Picture a leucine on a surface loop, with several antibody side chains gathered around it. That leucine belongs to our target, desulfoferrodoxin from Erysipelotrichales, and our binder is an antibody Fv. All the structures and binding changes here are computed, not measured.

Here is the target: MKWEMIKMHFYKNKNDNFFLQFDEEVQDSEELLHVLVEKHEGDETKHQPIITKEKQQVKVKVGDVMHPMTQEHHISMIFLKTKQGGQYKMLSYLDTPIVTFELSEDDEALEVYGYCNLHGLWKEVA

And here is the starting binder: VH: QITLKESGPTLVKPTQTLTLTCTFSGFSVSAPDLIVSWIRQPPGKALEWLALIAYDDRTRNNPSLKSRLTVTKDTSKNQVVLTMTNMDPVDTATYYCARDQHIFTFGYWGQGTLVTVSS VL: DIQMTQSPSSLSTSVGDRVTITCRASQGILGALAWYQQKPGKAPKLLIYETSKLQSGVASRFSGSGSGTDFTFTISSLQPEDVATYFCQQYTEGRVTFGQGTKLEIK

Computed backbone of the complex, before any changes:
């Protein structure tokens, strides 16, 4: 199966450590909980990733209204799935929720995920 | 009622170390989500961001000046301190401390202090 | 670093006129742009953030617009107290750079 067709599943444990599982889902437990992509309810203007492509660059902002970046409430990760693989940037409250990914010449962006530590995981198709 | 005030020497010689202090009034240097930046403006030139310190003591320096800059916090005096080593005449500028209002946008500024670097 | 270029470098116009100042980024900044007013001998004052959001307590005659690399600051009707230098600032990816400023004067 080609990488670009593999589904990605995000999990976290009780300590908020993230785990990425490819293809098959793992059953939820007290120790490992599936982090599901949020559905469009309320806060999408601050959480839905905005993707801008320019040549070999993929720029991502979370969201149309810039998301807060405080210790208690911030975007902590932005993940880019491409045809050839994936890239991610970890963010803290000392960052803006804006990242730039560089792609190799033959690669192509497929989808972007953004994680808010209070409001969960959000996805946009590239 | 939030005020910031820069203090320190107005004249330093080349190669000396500059120490500037920003004193807060009306707000605690330990307030949650507080980020304080140092920003300078050479006479007649654009502002240049230098460094920041957050309420939890994390810091970030402008990469072009990284090894020359240290920012610390003195909670007992409600102060933030900038140290800049190996001063050169090109570092002559008005130095400001500023507080974030929205991440990396500066809503509160000190009055600034002019630091002249000459022999 | 992302360079910010302002135009014009200086501007002289009449009270009541519409003032337009532009700022161009060397690459896309996804709307992470602020505008400041700086009067002689004083610190900058934040007017606009996120391209078009007016800072609390700032007069409604000030506005901002733009996208990508091209941004515009407008004073709808110039007042005598608006004599100042105006700066843009980008803050994408946790990095801050400022434009060189536009000096605004009244004829």
């Amino acid at each position: 199966m080609k990488w670009e067709m593999i589904k990605m599943h995000f999990y976290k444990n009780k300590n908020d450590n993230f785990f990425l599982q490819f293809d098959e889902e793992v059953q939820d437990s007290e120790e490992l909980l599936h982090v599901l992509v949020e559905k469009h309810e309320g806060d999408e203007t601050k959480h839905q990733p905005i993707i801008t492509k320019e040549k070999q660059q993929v720029k991502v902002k979370v969201g149309d209204v810039m998301h807060p970046m405080t210790q208690e409430h911030h975007i902590s990760m932005i993940f880019l799935k491409t045809k050839q693989g994936g890239q991610y940037k970890m963010l803290s409250y000392l960052d803006t929720p804006i990242v730039t990914f560089e792609l190799s010449e033959d690669d192509e962006a497929l989808e972007v995920y953004g994680y808010c530590n209070l409001h969960g995981l959000w996805k946009e198709v590239a | 009622q939030i005020t910031l005030k820069e203090s320190g020497p107005t004249l330093v010689k080349p190669t000396q170390t500059l120490t500037l202090t920003c004193t807060f009034s009306g707000f605690s240097v330990s307030a949650p989500d507080l980020i304080v930046s140092w920003i300078r403006q050479p006479p007649g030139k654009a502002l240049e961001w230098l460094a920041l310190i957050a309420y939890d003591d994390r810091t970030r320096n402008n990469p072009s000046l990284k090894s020359r800059l240290t920012v610390t916090k003195d909670t007992s005096k409600n102060q933030v301190v900038l140290t800049m080593t190996n001063m050169d005449p090109v570092d002559t500028a008005t130095y400001y401390c500023a507080r974030d209002q929205h991440i990396f946008t500066f809503g509160y500024w000190g009055q600034g202090t002019l630091v002249t670097v000459s022999s | 670093d992302i360079q910010m270029t302002q135009s014009p470098s200086s501007l002289s116009t009449s009270v009541g006129d519409r003032v337009t100042i532009t700022c161009r980024a060397s690459q896309g900044i996804l709307g992470a742009l602020a505008w400041y007013q700086q009067k002689p001998g004083k610190a900058p004052k934040l007017l606009i953030y996120e391209t078009s959001k007016l800072q609390s307590g700032v007069a409604s005659r000030f506005s901002g617009s733009g996208s990508g690399t091209d941004f515009t600051f407008t004073i709808s009707s110039l007042q005598p107290e608006d004599v100042a230098t105006y700066f843009c600032q980008q803050y994408t990816e946790g990095r801050v750079t400022f434009g060189q400023g536009t000096k605004l004067e009244i004829k």

H: and L: mark the binder's heavy and light chains, each numbered sequentially. Residues without a prefix, like our leucine, L94, are the target's. Each variant is built on the best design so far, the incumbent, and compared with it.

We begin with H:R58S. This CDR-H2 arginine lies against Y93 and L94. The mutation likely disfavors complex formation, and heavily. No reliable pose emerges, but serine may be too short to cover that loop.

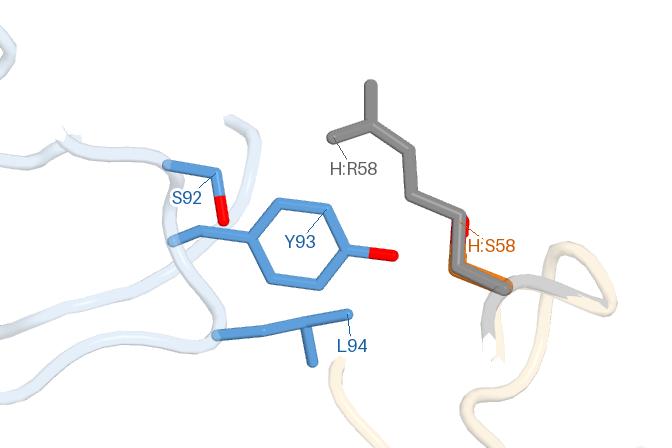
H:R58S beside S92, Y93 and L94, with the old side chain gray, the new one orange and target residues blue. The close-ups each come from a single predicted structure, whose polar contacts are dashed; only those that persist from model to model count as bonds in the text.

Now take L:A32R/L:E93L. The alanine grazes M66 and I98, while the glutamate lies along I98, V99 and T100, hydrogen-bonding to T100 and, through its backbone, T96. The predicted outcome for engagement is a large loss. There is no trustworthy pose, and either mutation could be responsible, though arginine may overfill the alanine's space.

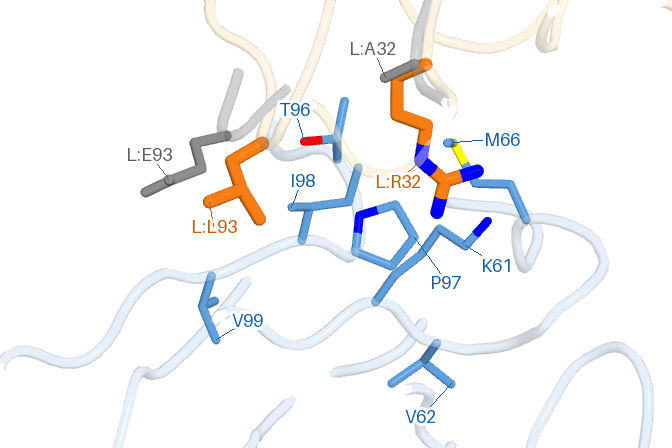
L:A32R/L:E93L laid onto the incumbent's pose, near M66, I98 and V99.

H:R58E reverses the charge of the arginine resting on Y93 and L94. Edited this way, the binder is expected to bind about as strongly, so the incumbent stays. Glutamate still reaches L94, suggesting that length matters more here than charge.

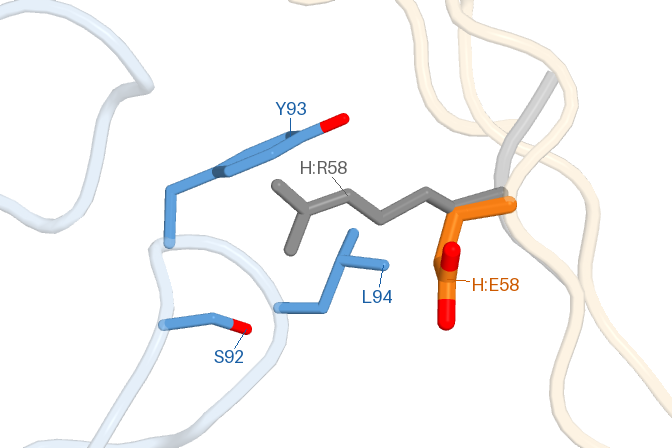
H:R58E with S92, Y93 and L94.

L:E50Y replaces a CDR-L2 glutamate that leans on M66. Under this mutation, predicted binding is far worse. We get no dependable pose; perhaps the ring is too bulky beside that loop.

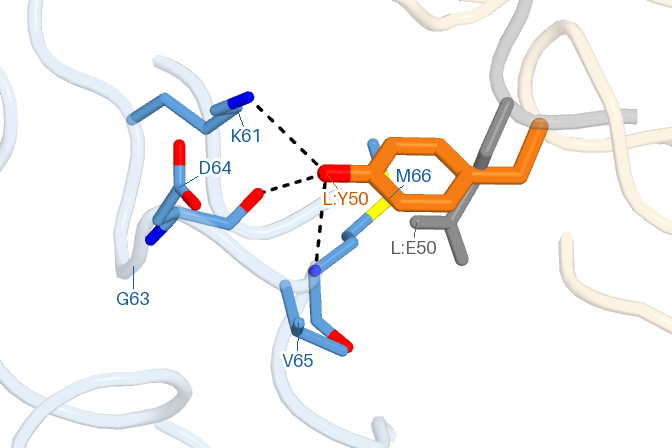
L:E50Y near D64, V65 and M66.

H:D56V removes a CDR-H2 aspartate that hydrogen-bonds to Y93. The modelled complex seems much more loosely bound. Its geometry is uncertain, but valine's side chain cannot accept a hydrogen bond, which is a plausible cause.

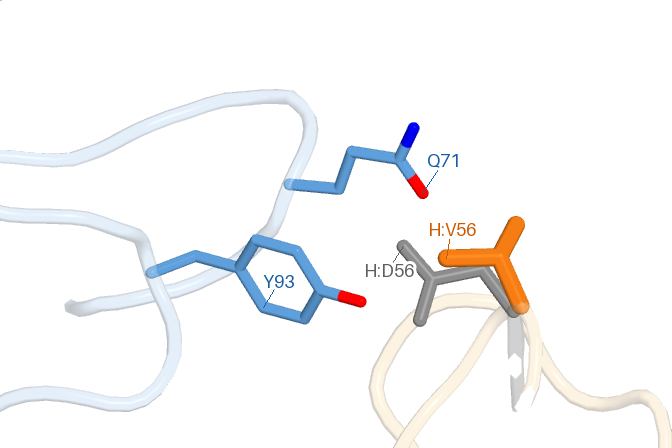
H:D56V with Q71 and Y93.

In CDR-H3, H:F104N changes a phenylalanine lying across L94, D95 and T96. This variant shows improved predicted binding and becomes the incumbent. Asparagine hydrogen-bonds to T96 and the backbone of L94. Nearby, H:I103 reaches M69 and the L:Y91 backbone bonds to T96, although H:R60 and L:E93 each lose a hydrogen bond. The loop's polar groups apparently prefer a compact bonding partner to a hydrophobic ring.

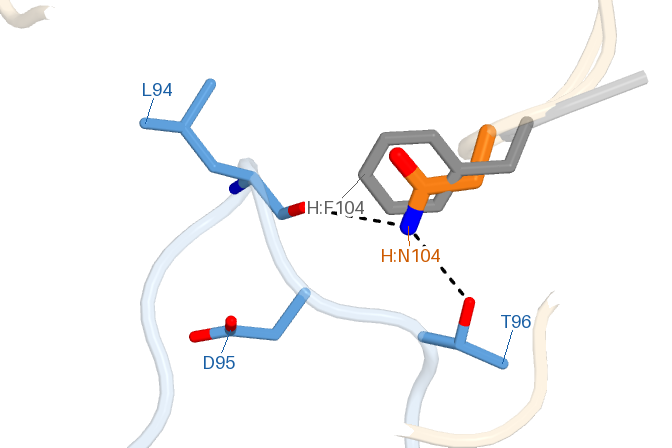
H:F104N with L94, D95 and T96.

H:A54V enlarges a CDR-H2 alanine that sits against Y93. This likely disfavors complex formation severely. No clear pose results, but the fit may be too close for two extra methyl groups.

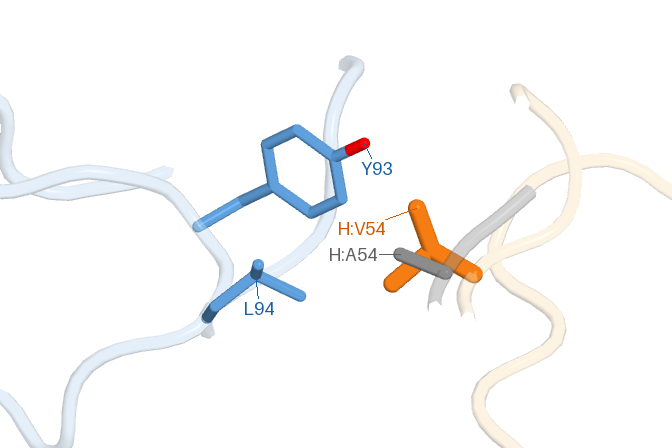
H:A54V with Y93 and L94.

Over in CDR-L1, consider L:G28W/L:A32L. The glycine just brushes E54 and K59, and the alanine M66 and I98. The computed result is a large loss of engagement. Without a credible pose we cannot assign blame, but light contact need not mean spare room.

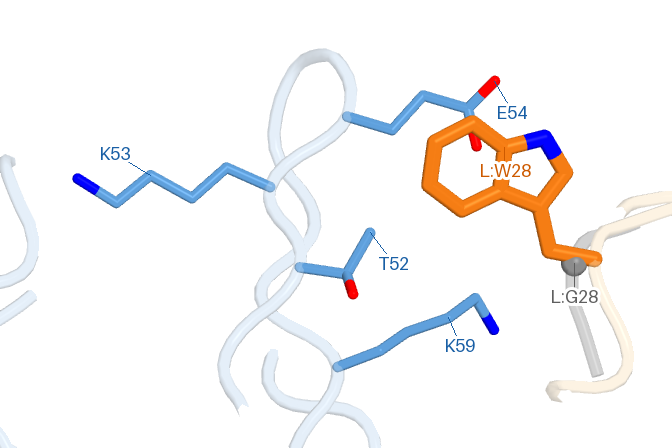
L:G28W near T52, E54 and K59.

H:N104Y puts a ring in place of the asparagine that bonds to T96 and the L94 backbone. We now expect the binder to bind less strongly, so asparagine stays. Tyrosine keeps the L94 bond but loses the one to T96, and H:I103 lets go of M69 and D95. Even a ring with a hydroxyl seems to fit less well than the small amide.

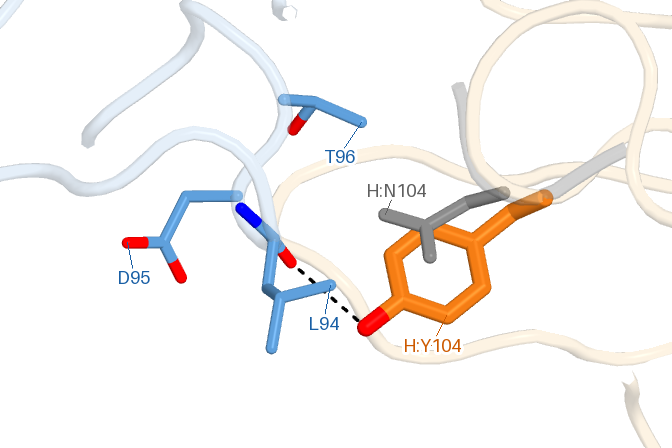
H:N104Y with L94, D95 and T96.

L:A32V/L:E93W changes the alanine skimming M66 and I98, and the glutamate that now touches V99 and bonds to T100's side chain and backbone. Modelled binding is far worse. The pose is unresolved, and crowding at either position or the loss of those bonds could be why.

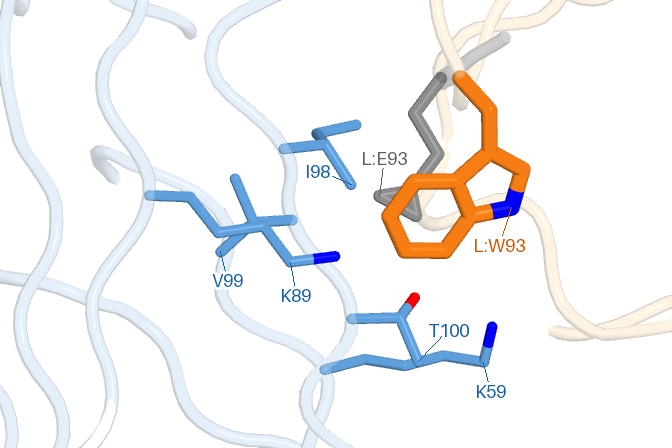
L:E93W laid onto the incumbent's pose, near I98, V99 and T100.

Next is H:D33N/H:Y55F. The CDR-H1 aspartate contacts T70 and bonds to the Q71 backbone, while the CDR-H2 tyrosine rests on Q71. The predicted complex seems more tightly bound, and both mutations carry forward. Asparagine keeps those contacts and adds a hydrogen bond to E72; phenylalanine touches both Q71 and Y93. Removing a negative charge near E72 plausibly helps, though we cannot separate the two contributions.

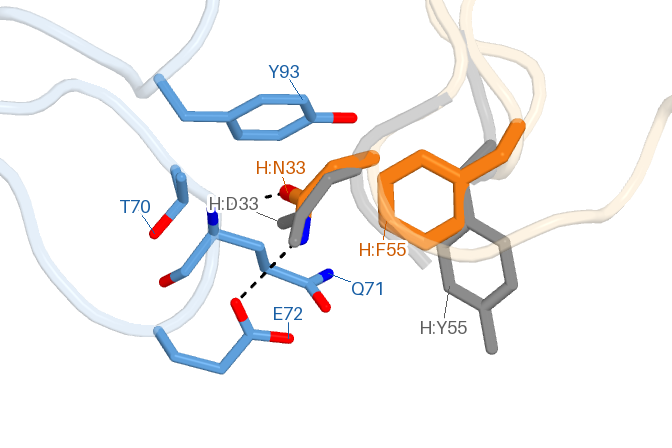
H:D33N/H:Y55F with T70, Q71, E72 and Y93.

H:D56Y/H:N104Y replaces two hydrogen-bonding residues, the aspartate at Y93 and the asparagine at L94 and T96. This variant shows greatly reduced binding in the prediction. It yields no reliable pose. H:N104Y was already unfavorable alone, and losing the aspartate probably compounds that.

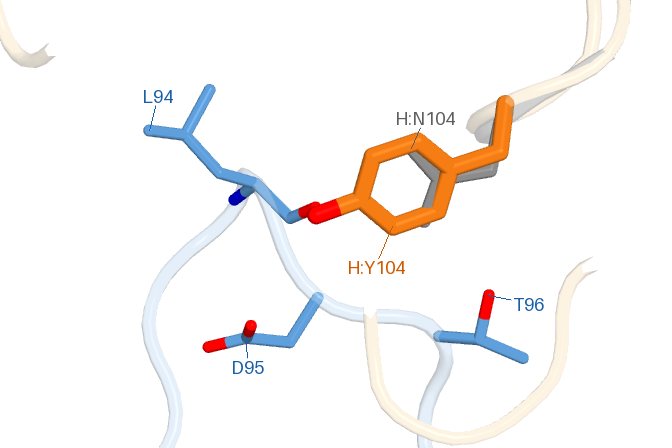
H:N104Y laid onto the incumbent's pose, with L94, D95 and T96.

L:G94H adds a side chain at a CDR-L3 glycine that currently has no consistent target contact. It likely leaves complex formation about the same, and is not kept. Histidine only grazes L94 and D95. Salt bridges from H:R60 to D95 and L:E93 to K89 disappear, so the contacts don't readily explain the tie.

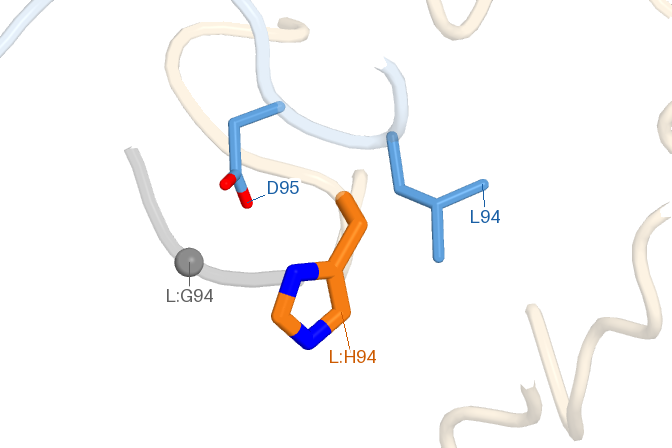
L:G94H near L94 and D95, with the incumbent laid onto the new pose.

Now L:L30M/L:T92A. The CDR-L1 leucine lies along K59, V60 and K61, with a backbone bond to K61, and the CDR-L3 threonine touches I98. The predicted outcome for engagement is an improvement, giving us a new incumbent. Methionine loses that bond but extends its packing to I50 and I98, while alanine still touches I98. A flexible hydrophobic chain beside a smaller neighbor may cover these strands better, though neither mutation is tested alone.

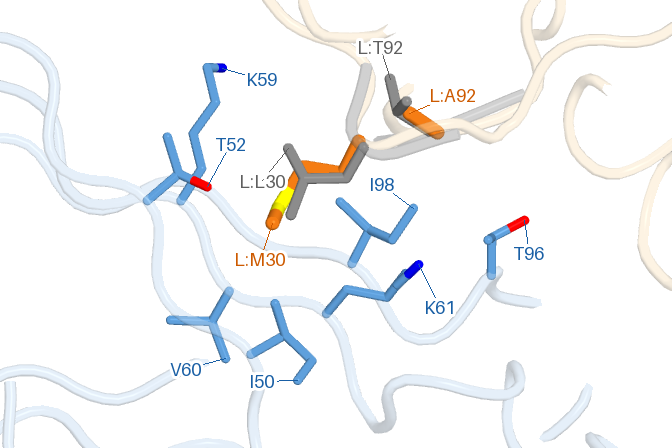
L:L30M/L:T92A with I50, K59, V60, K61 and I98.

L:Q27E/L:E93M changes a glutamine hydrogen-bonded to K59, and the glutamate that spans I98 to T100 and bonds to T100. The binder is expected to bind about as strongly, so the incumbent holds. The new glutamate forms a salt bridge with K59, while methionine keeps the packing without the T100 bonds. A gain and a loss may be cancelling.

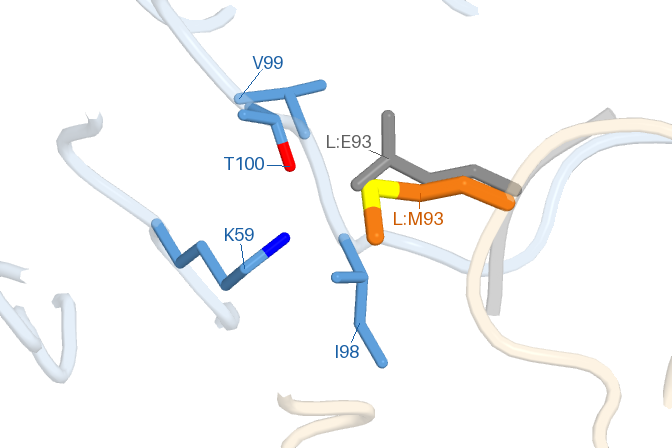
L:E93M with K59, I98, V99 and T100.

In H:R60H/L:A92Y, the outgoing arginine bonds to S92, covers L94 and pairs with D95, and the alanine contacts I98. Computed binding is far worse. Histidine makes no lasting contact, and the H:N104 bond to L94 goes, along with packing by H:L52 and H:A54. Tyrosine does reach K59, I98 and T100, but that apparently cannot offset the heavy chain's losses, and its bulk might contribute to them.

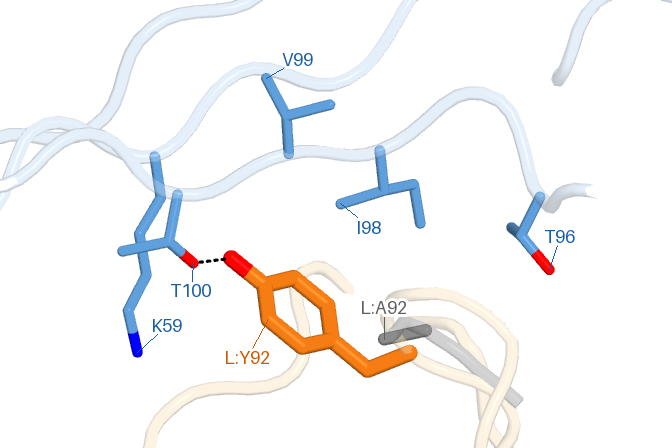
L:A92Y near K59, I98 and T100.

H:F55L/L:K53Y alters the phenylalanine against Q71 and Y93, and a CDR-L2 lysine that scarcely reaches V65. The modelled complex seems about as tightly bound, and neither mutation is kept. Tyrosine remains peripheral, leucine has no steady contact, and the H:N33 bond to E72 is lost. The contacts don't explain why this costs so little.

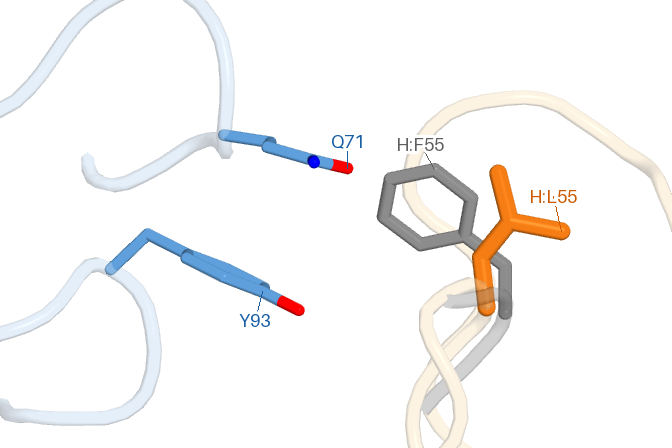
H:F55L with Q71 and Y93.

So our overall best carries H:D33N/H:Y55F/H:F104N/L:L30M/L:T92A. It has a confidently modelled interface and is predicted to bind far better than the start.

Here is its sequence: VH: QITLKESGPTLVKPTQTLTLTCTFSGFSVSAPNLIVSWIRQPPGKALEWLALIAFDDRTRNNPSLKSRLTVTKDTSKNQVVLTMTNMDPVDTATYYCARDQHINTFGYWGQGTLVTVSS VL: DIQMTQSPSSLSTSVGDRVTITCRASQGIMGALAWYQQKPGKAPKLLIYETSKLQSGVASRFSGSGSGTDFTFTISSLQPEDVATYFCQQYAEGRVTFGQGTKLEIK

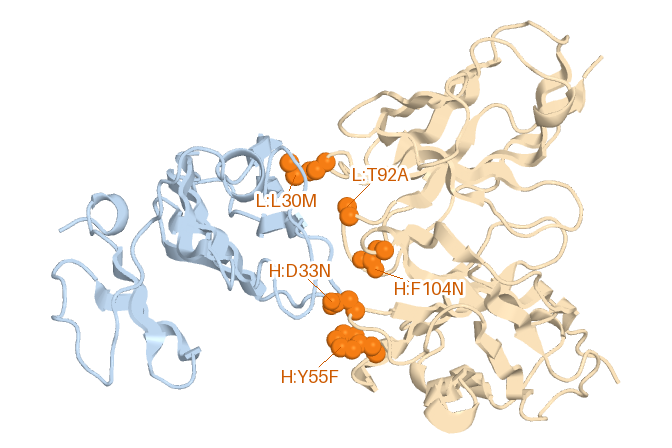
The final complex, with the target pale blue, the binder pale orange and side chains that differ from the start as orange spheres.

What, then, does this target want? Around the loop from S92 to T96, the predictions favor a compact hydrogen-bonding amide at H:104, a small residue at H:54, aspartate at H:56, and a side chain of either charge long enough to reach L94 at H:58. Arginine at H:60 looks worth keeping, though it was changed only in a pair. Near Q71 and E72, they favor H:N33 together with H:F55, although that ring appears replaceable.

On the strands, the predictions favor flexible, hydrophobic L:M30 paired with small L:A92, and an unbranched chain such as glutamate at L:93. They argue against rings at H:104 and L:50, and against giving up H:D56. Enlarging L:A32 also looks risky: every variant that does so fares far worse in prediction, though always alongside a second mutation.